A single phenylalanine was the only aromatic residue in the binding site on the target, a bacterial DUF370 domain-containing protein. It lay on a strand, in a surface of strands, helices and loops against which an 88-residue minibinder was modelled. All structures and outcomes below were computed predictions, and none was checked by experiment.

Target sequence: MPAPAVLNVGFYNFVMTDKIVALCSSESAPMRRLVQNLRKEGAVIDATQGRRTKSIIFTSGSQIVLSAISQETLAKRLAAQDGGIGPSTVELEAAEDEMEADEE

Starting binder sequence: QSSNNRVYLPVGGGLFEIDLSAMPDDFSAEEIQEALSELIEARRRGEEPSAEQAYRILERLRAATSSEDFRDSLDVARQAVEEVRRRQ

Computed backbone of the complex, before any changes:
């Protein structure tokens, strides 16, 4: 089953799917430290538009991409073959993530 | 109701899921980077990620922790790699 050519990682930032190595959560302490180290090396592309980072996309290049969309949602987009290209998809995914964050 | 510690690897035409929820807060960020470096290098060479590489990542992470809970979760993930191998 073919993957989409690009993955929408939020706010019309796209990553070529053949460059994706891993989709990871950003919320663990080891992952936060990894991101900090990579920022110091200039290896971070920030696609969050200032919203809370939810996922880290590791690429075959020397850089990682930070997204405000969860890695579960990005995985669904890869499985859905459209890569989340629709104009309303980013806004729907952000709203769903905000609803989950309200629970205590 | 958090699934935020899951990792997805594109392997064998699908997505392989690894649950890292048991990873200790003090687990080494360098070990994570080294574990992923084999996949990164393979992709740079134009190689397709494989179940064997996923298995090696899991072995690396398992060897790098003394946490029994994290080791148990990594053992579960290794069983899932066997399912991917069976489909090939």
């Amino acid at each position: 089953m073919p993957a989409p050519a690009v993955l929408n990682v939020g706010f019309y930032n796209f990553v070529m799917t053949d460059k994706i190595v891993a989709l990871c959560s950003s919320e663990s302490a080891p992952m936060r430290r990894l991101v900090q180290n990579l920022r110091k090396e200039g290896a971070v592309i920030d696609a969050t538009q200032g919203r809370r980072t939810k996922s880290i996309i590791f690429t075959s290049g020397s850089q990682i991409v930070l997204s405000a969309i969860s890695q579960e949602t990005l995985a669904k987009r890869l499985a859905a073959q459209d890569g989340g290209i629709g104009p309303s998809t980013v806004e729907l995914e952000a709203a769903e993530d905000e609803m989950e964050a309200d629970e205590e | 109701q958090s699934s935020n510690n899951r990792v997805y690897l594109p392997v064998g035409g699908g997505l392989f899921e690894i649950d890292l929820s048991a990873m200790p807060d003090d687990f080494s960020a360098e070990e994570i980077q080294e574990a992923l470096s084999e996949l990164i290098e393979a992709r740079r060479r134009g190689e397709e990620p494989s179940a064997e590489q996923a298995y090696r990542i899991l072995e690396r992470l398992r060897a790098a922790t003394s946490s029994e809970d994290f080791r148990d979760s990594l053992d579960v993930a290794r069983q899932a790699v066997e399912e991917v191998r069976r489909r090939q």

In the starting model, the binder's first strand paired with the target's backbone at Leu23, and its first helix ran from target Met31 and Leu34 past Phe58 to Val21 and Ser60. Every change was made in the binder, and each variant was compared with the baseline, the best design up to that point.

## Variant 1

With serine in place of Gln1 and arginine in place of Asp69, the interface was predicted to be more stable. Neither position, in the opening loop and third helix respectively, held a steady target contact before or after, so the contacts did not explain the gain. Both changes entered the baseline.

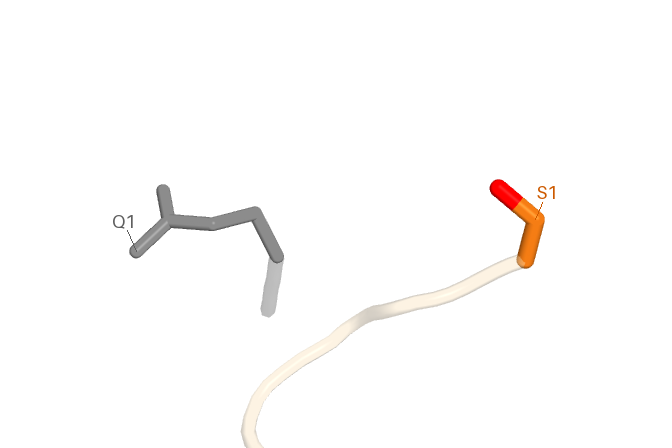
Serine in place of Gln1, with the old binder laid onto the new pose and no target residue near enough to draw; close-ups show old side chains in gray, new ones in orange and target residues in blue. Throughout, dashed lines are the polar contacts of just the one model drawn; some don't hold up in repeat predictions, and the text doesn't count them.

## Variant 2

Threonine in place of Asp26, with tyrosine in place of Arg43, severely hurt predicted binding, leaving no reliable pose. Loop residue Asp26 had only grazed target Arg33. Arg43, in the first helix, had lain against target Asp18, Val21 and Ser60 and hydrogen-bonded to the Ile20 backbone. A rigid ring might not reproduce that reach, but either change could have been responsible.

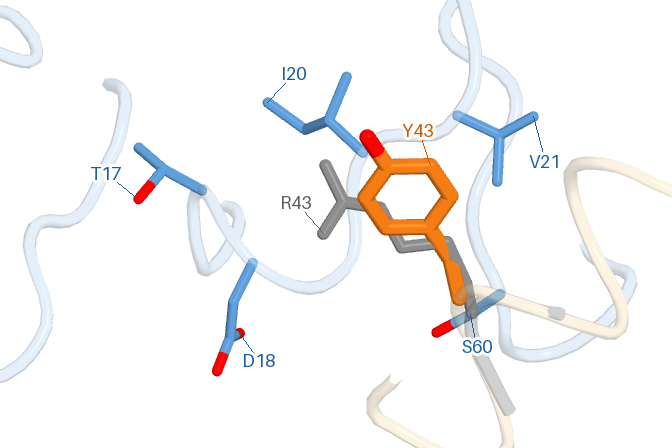
Tyrosine in place of Arg43, laid onto the earlier pose, with target Thr17, Asp18, Ile20, Val21 and Ser60.

## Variant 3

Histidine in place of Asn4 appeared neutral in the model. In the opening loop, asparagine had made a backbone hydrogen bond with target Gln71 and a hydrogen bond with Glu72, whereas histidine merely brushed Ser25 and Gln71. Those bonds therefore seemed dispensable. The baseline kept Asn4.

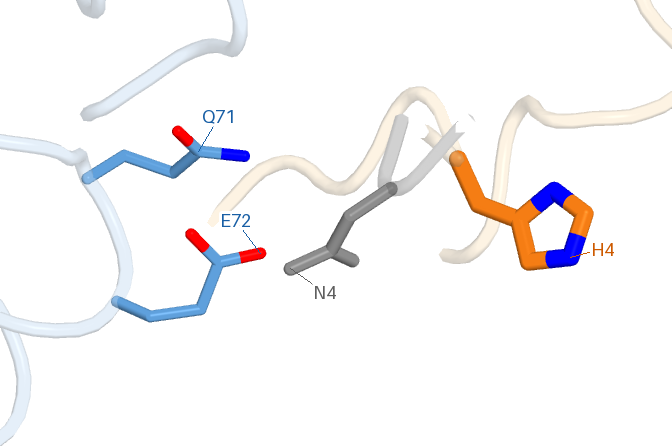
Histidine in place of Asn4, with target Gln71 and Glu72.

## Variant 4

Swapping in glycine in place of Asp26 left a far weaker predicted binder, with no dependable pose. The aspartate's faint contact with target Arg33 hardly explained so large a loss. It may have shaped the loop or supplied a useful negative charge near that arginine, roles that threonine could also have failed to fill in variant 2.

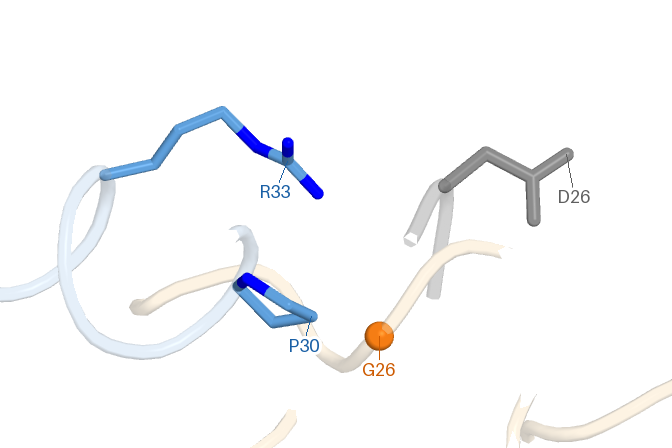
Glycine in place of Asp26, laid onto the earlier pose, with target Pro30 and Arg33.

## Variant 5

The variant with lysine in place of Asn5 and phenylalanine in place of Ile40 was predicted to be much the weaker binder. Loop position 5 stayed marginal. In the first helix, Ile40 had rested on target Val21 and Ser60; the ring kept Val21 but met Phe58 and Thr59 instead of Ser60. It may have been too bulky there, although it was not tested alone.

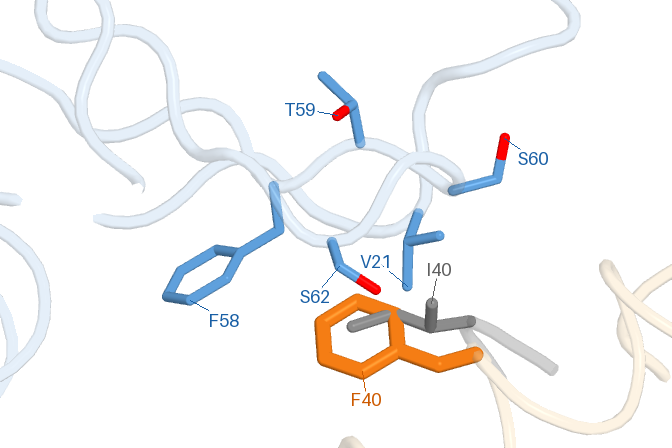
Phenylalanine in place of Ile40, with target Val21, Phe58, Thr59, Ser60 and Ser62.

## Variant 6

With glutamate in place of Leu15 and tyrosine in place of Ile32, modelled engagement faded sharply. Leu15, on the second strand, had covered target Ala75 and Leu78, while glutamate scarcely reached Leu78. Tyrosine, in the first helix, added target Pro30 and Leu34 to the existing Met31 contact, but binder Asn4 and Arg6 lost their backbone hydrogen bonds to target Gln71. A charge on a nonpolar patch was a plausible cause, as was crowding by the ring.

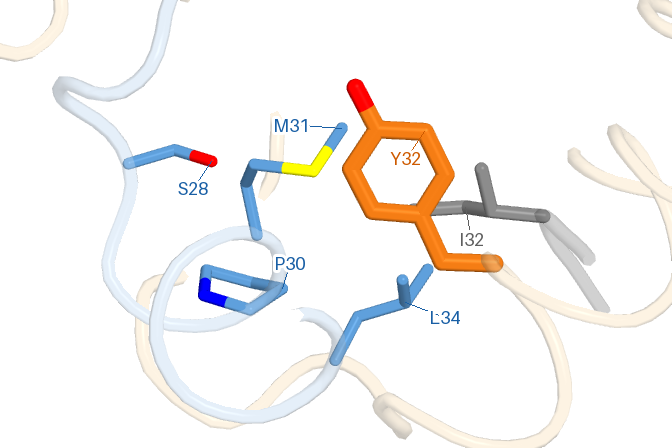
Tyrosine in place of Ile32, with target Ser28, Pro30, Met31 and Leu34.

## Variant 7

After threonine in place of Asn5 and phenylalanine in place of Ala29, the computed interface was far less stable. Position 5 still only skimmed target Ser25 and Ser28. At the start of the first helix, phenylalanine kept alanine's contacts with target Arg33 and Leu34 and added Asn37. The extra contact may have come with a poorer fit, though the threonine could not be excluded.

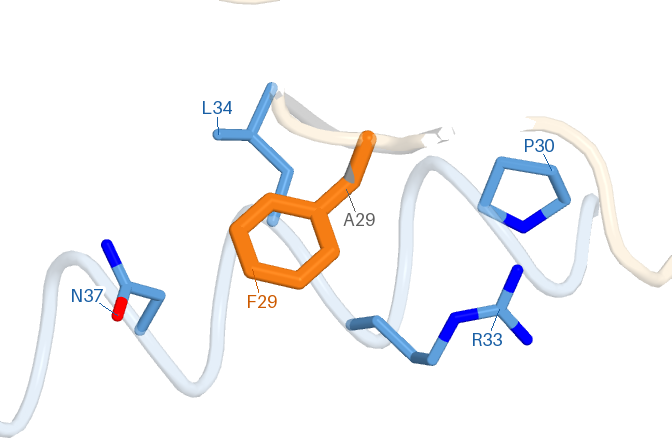
Phenylalanine in place of Ala29, with target Pro30, Arg33, Leu34 and Asn37.

## Variant 8

Leucine in place of Ile32 helped predicted binding. Isoleucine had met only target Met31, whereas leucine also reached Pro30 and Leu34, and binder Phe27 settled against Pro30. Tyrosine had reached the same residues as leucine, so shape probably mattered: leucine, branching farther from the backbone, seemed to fill this nonpolar patch without excess bulk. Leu32 joined the baseline.

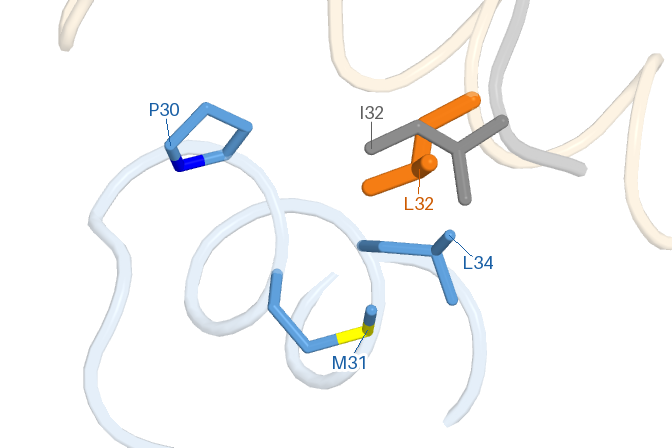
Leucine in place of Ile32, with target Pro30, Met31 and Leu34.

## Variant 9

Tyrosine in place of Ser1, with leucine in place of Ala29, appeared to compromise modelled binding badly. Position 1 remained free of steady contacts. Leu29 kept target Leu34 but lost Arg33. Although binder Asn5 gained target Ser25, Phe27 came away from target Pro30, and Leu32 from Met31 and Leu34. This suggested that bulk at position 29 pushed its neighbours off the target helix.

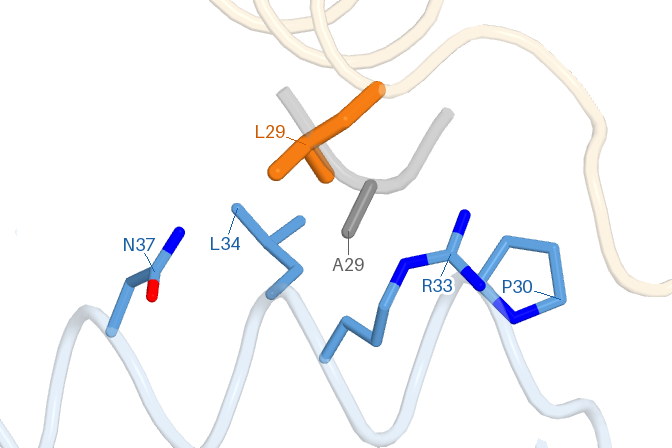
Leucine in place of Ala29, with target Pro30, Arg33, Leu34 and Asn37.

## Variant 10

Swapping in alanine in place of Val7 gave a predicted binder about as good as the baseline. This first-strand position still lay against target Cys24, where a methyl group apparently sufficed. Binder Asn4 lost a backbone hydrogen bond to target Ser25, Arg6 its salt bridge to Glu72, and Leu32 its contact with Leu34, all without evident cost. Val7 was retained.

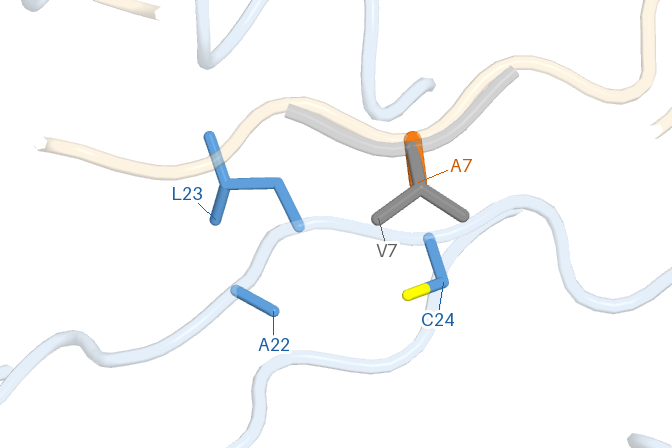
Alanine in place of Val7, with target Ala22, Leu23 and Cys24.

## Variant 11

The variant with valine in place of Arg6 and arginine in place of Phe27 was predicted to be far weaker and had no trustworthy pose. Arg6, on the first strand, had formed a backbone hydrogen bond with target Gln71 and a salt bridge with Glu72, while loop residue Phe27 had covered Pro30. Valine could not form that bridge, and arginine was a poor match for proline's nonpolar ring, but their effects were not separated.

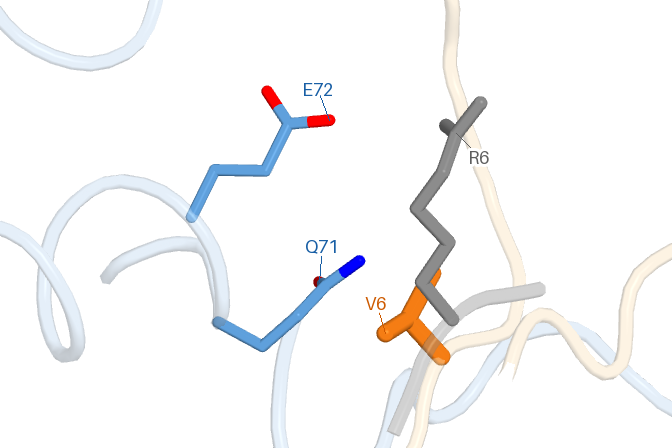
Valine in place of Arg6, with target Gln71 and Glu72.

## Variant 12

With histidine in place of both Ser1 and Tyr8, predicted engagement faded. Position 1 again made no steady contact. On the first strand, His8 preserved the backbone pairing with target Leu23, still met Ala75 and hydrogen-bonded to Gln71, but gave up tyrosine's packing against Leu23, Gln71 and Glu72. Binder Arg6 also lost its backbone bond to Gln71. The smaller, more polar ring probably covered this surface less well.

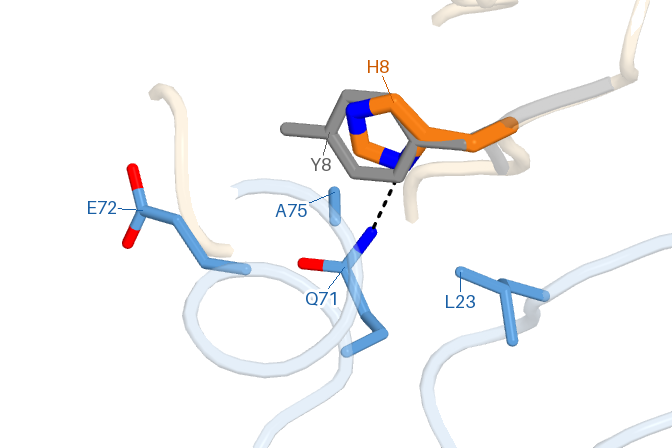
Histidine in place of Tyr8, with target Leu23, Gln71, Glu72 and Ala75.

## Variant 13

After lysine in place of Arg6 and arginine in place of Ala80, the modelled interface was more stable. Lys6 gave up the salt bridge to target Glu72, kept the backbone bond to Gln71 and gained a backbone-to-backbone hydrogen bond with Ser25. Position 80, in the third helix, had no steady contact either way. Longer strand pairing may have helped, but neither change was isolated. Both passed into the baseline.

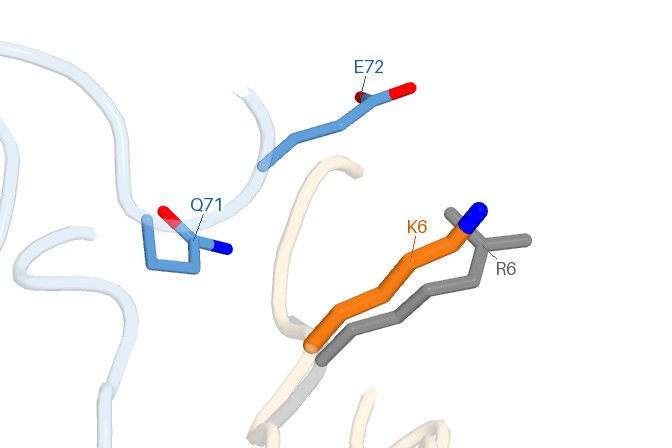
Lysine in place of Arg6, with target Gln71 and Glu72.

## Variant 14

Phenylalanine in place of Ala29, with valine in place of Leu32, greatly hurt predicted binding. Phe29 still met target Arg33 and Leu34, but the shorter valine lost Leu34 and only grazed Pro30 and Met31. Binder Phe27 also left Pro30. Crowding at position 29 and underfilling at position 32 could both have contributed.

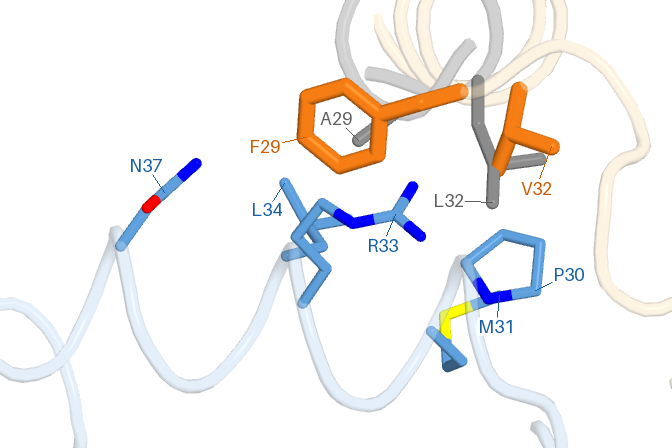
Phenylalanine in place of Ala29 and valine in place of Leu32, with target Pro30, Met31, Arg33, Leu34 and Asn37.

## Variant 15

Glycine in place of Asn4, with tyrosine in place of Arg78, appeared to compromise computed binding. Gly4 kept the backbone hydrogen bond to target Gln71 and added one to Ser25, and position 78, in the third helix, made no steady contact before or after. The contacts did not account for the decline.

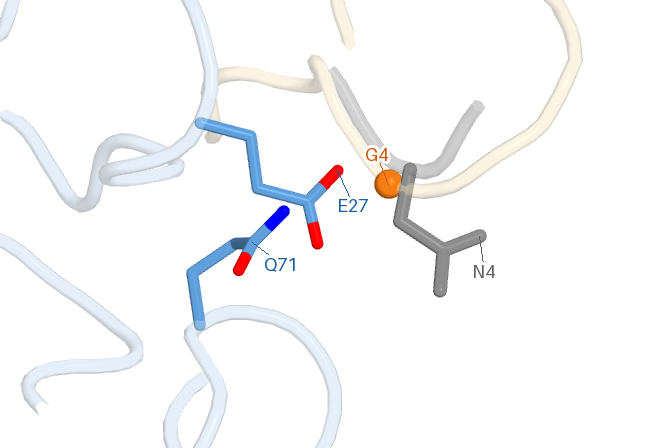
Glycine in place of Asn4, with target Glu27 and Gln71.

## Variant 16

Swapping in tyrosine in place of both Gly13 and Leu39 left a much weaker predicted binder. Loop position 13 traded a faint contact with target Asp82 for one with Met1. In the first helix, Tyr39 stayed on target Val21 and added a hydrogen bond to its backbone. Binder Pro10, Gln33 and Ile40 gained contacts with target Val21, Glu41 and Phe58, respectively, but Ile40 left Ser60 and Arg43 lost its bond to the Ile20 backbone. The ring may have displaced the helix, or the loop may have needed glycine.

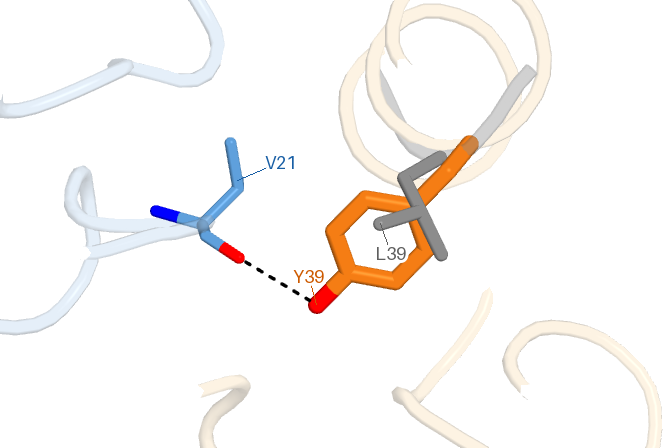
Tyrosine in place of Leu39, with target Val21.

## Variant 17

The variant with glutamate in place of Leu36 was predicted to be far the weaker binder, and no credible pose emerged. Leu36, midway along the first helix, had sat against target Phe58. Burying a carboxylate in these nonpolar surroundings was probably too costly.

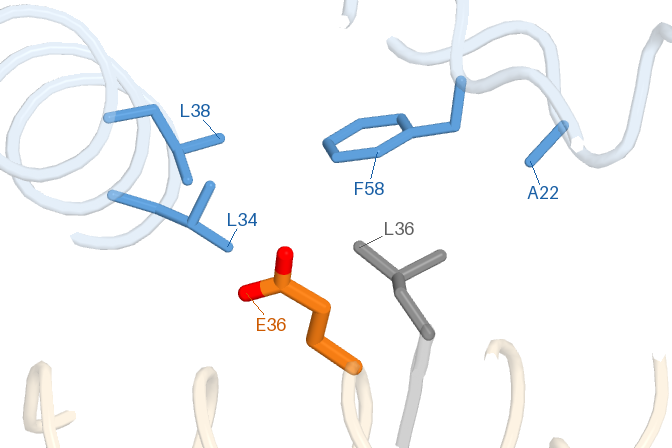
Glutamate in place of Leu36, laid onto the earlier pose, with target Ala22, Leu34, Leu38 and Phe58.

## The resulting design

Variant 13 was the best overall, with a confidently modelled interface and far better predicted binding than the start. It carried Ser1, Lys6, Leu32, Arg69 and Arg80.

Final binder sequence: SSSNNKVYLPVGGGLFEIDLSAMPDDFSAEELQEALSELIEARRRGEEPSAEQAYRILERLRAATSSERFRDSLDVARQRVEEVRRRQ

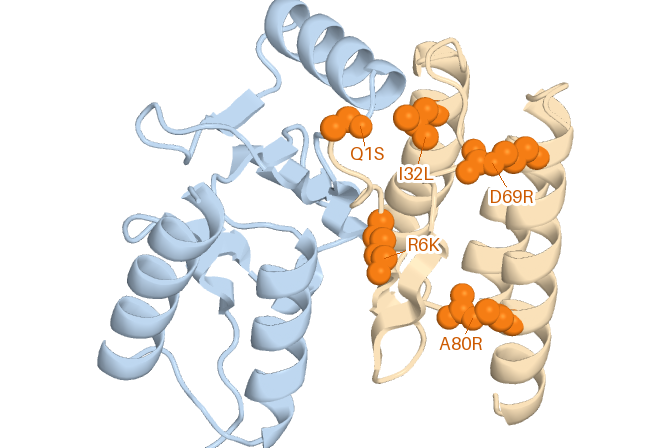
The whole final complex, with the target in pale blue, the binder in pale orange and side chains that differ from the start as orange spheres.

## What the predictions favored

Along the binder's first helix, the predictions favored medium-sized aliphatic side chains: Leu32 against target Pro30, Met31 and Leu34, Leu36 against Phe58, and Leu39 and Ile40 against Val21. Binder Arg43 and Arg44 added hydrogen bonds to the target backbone around Ile20 and Ser60. In the preceding loop, the model favored keeping Asp26 and, less certainly, Phe27 over target Pro30.

On the strand side, the favored arrangement paired the backbones of binder Lys6 and Tyr8 with target Ser25 and Leu23, with tyrosine's large ring and nonpolar Leu15 covering the target helix around Ala75. Binder positions 4 and 7 tolerated histidine and alanine, and a salt bridge to target Glu72 appeared unnecessary.

The clearest changes to avoid, each tested alone, were glutamate at binder position 36 and glycine at 26. Paired changes also argued against anything larger than alanine at 29, aromatic rings at 32, 39, 40 or 43, valine at 32, and charge at 15 or 27. Throughout, a close nonpolar fit seemed to matter more to predicted binding than additional contacts did.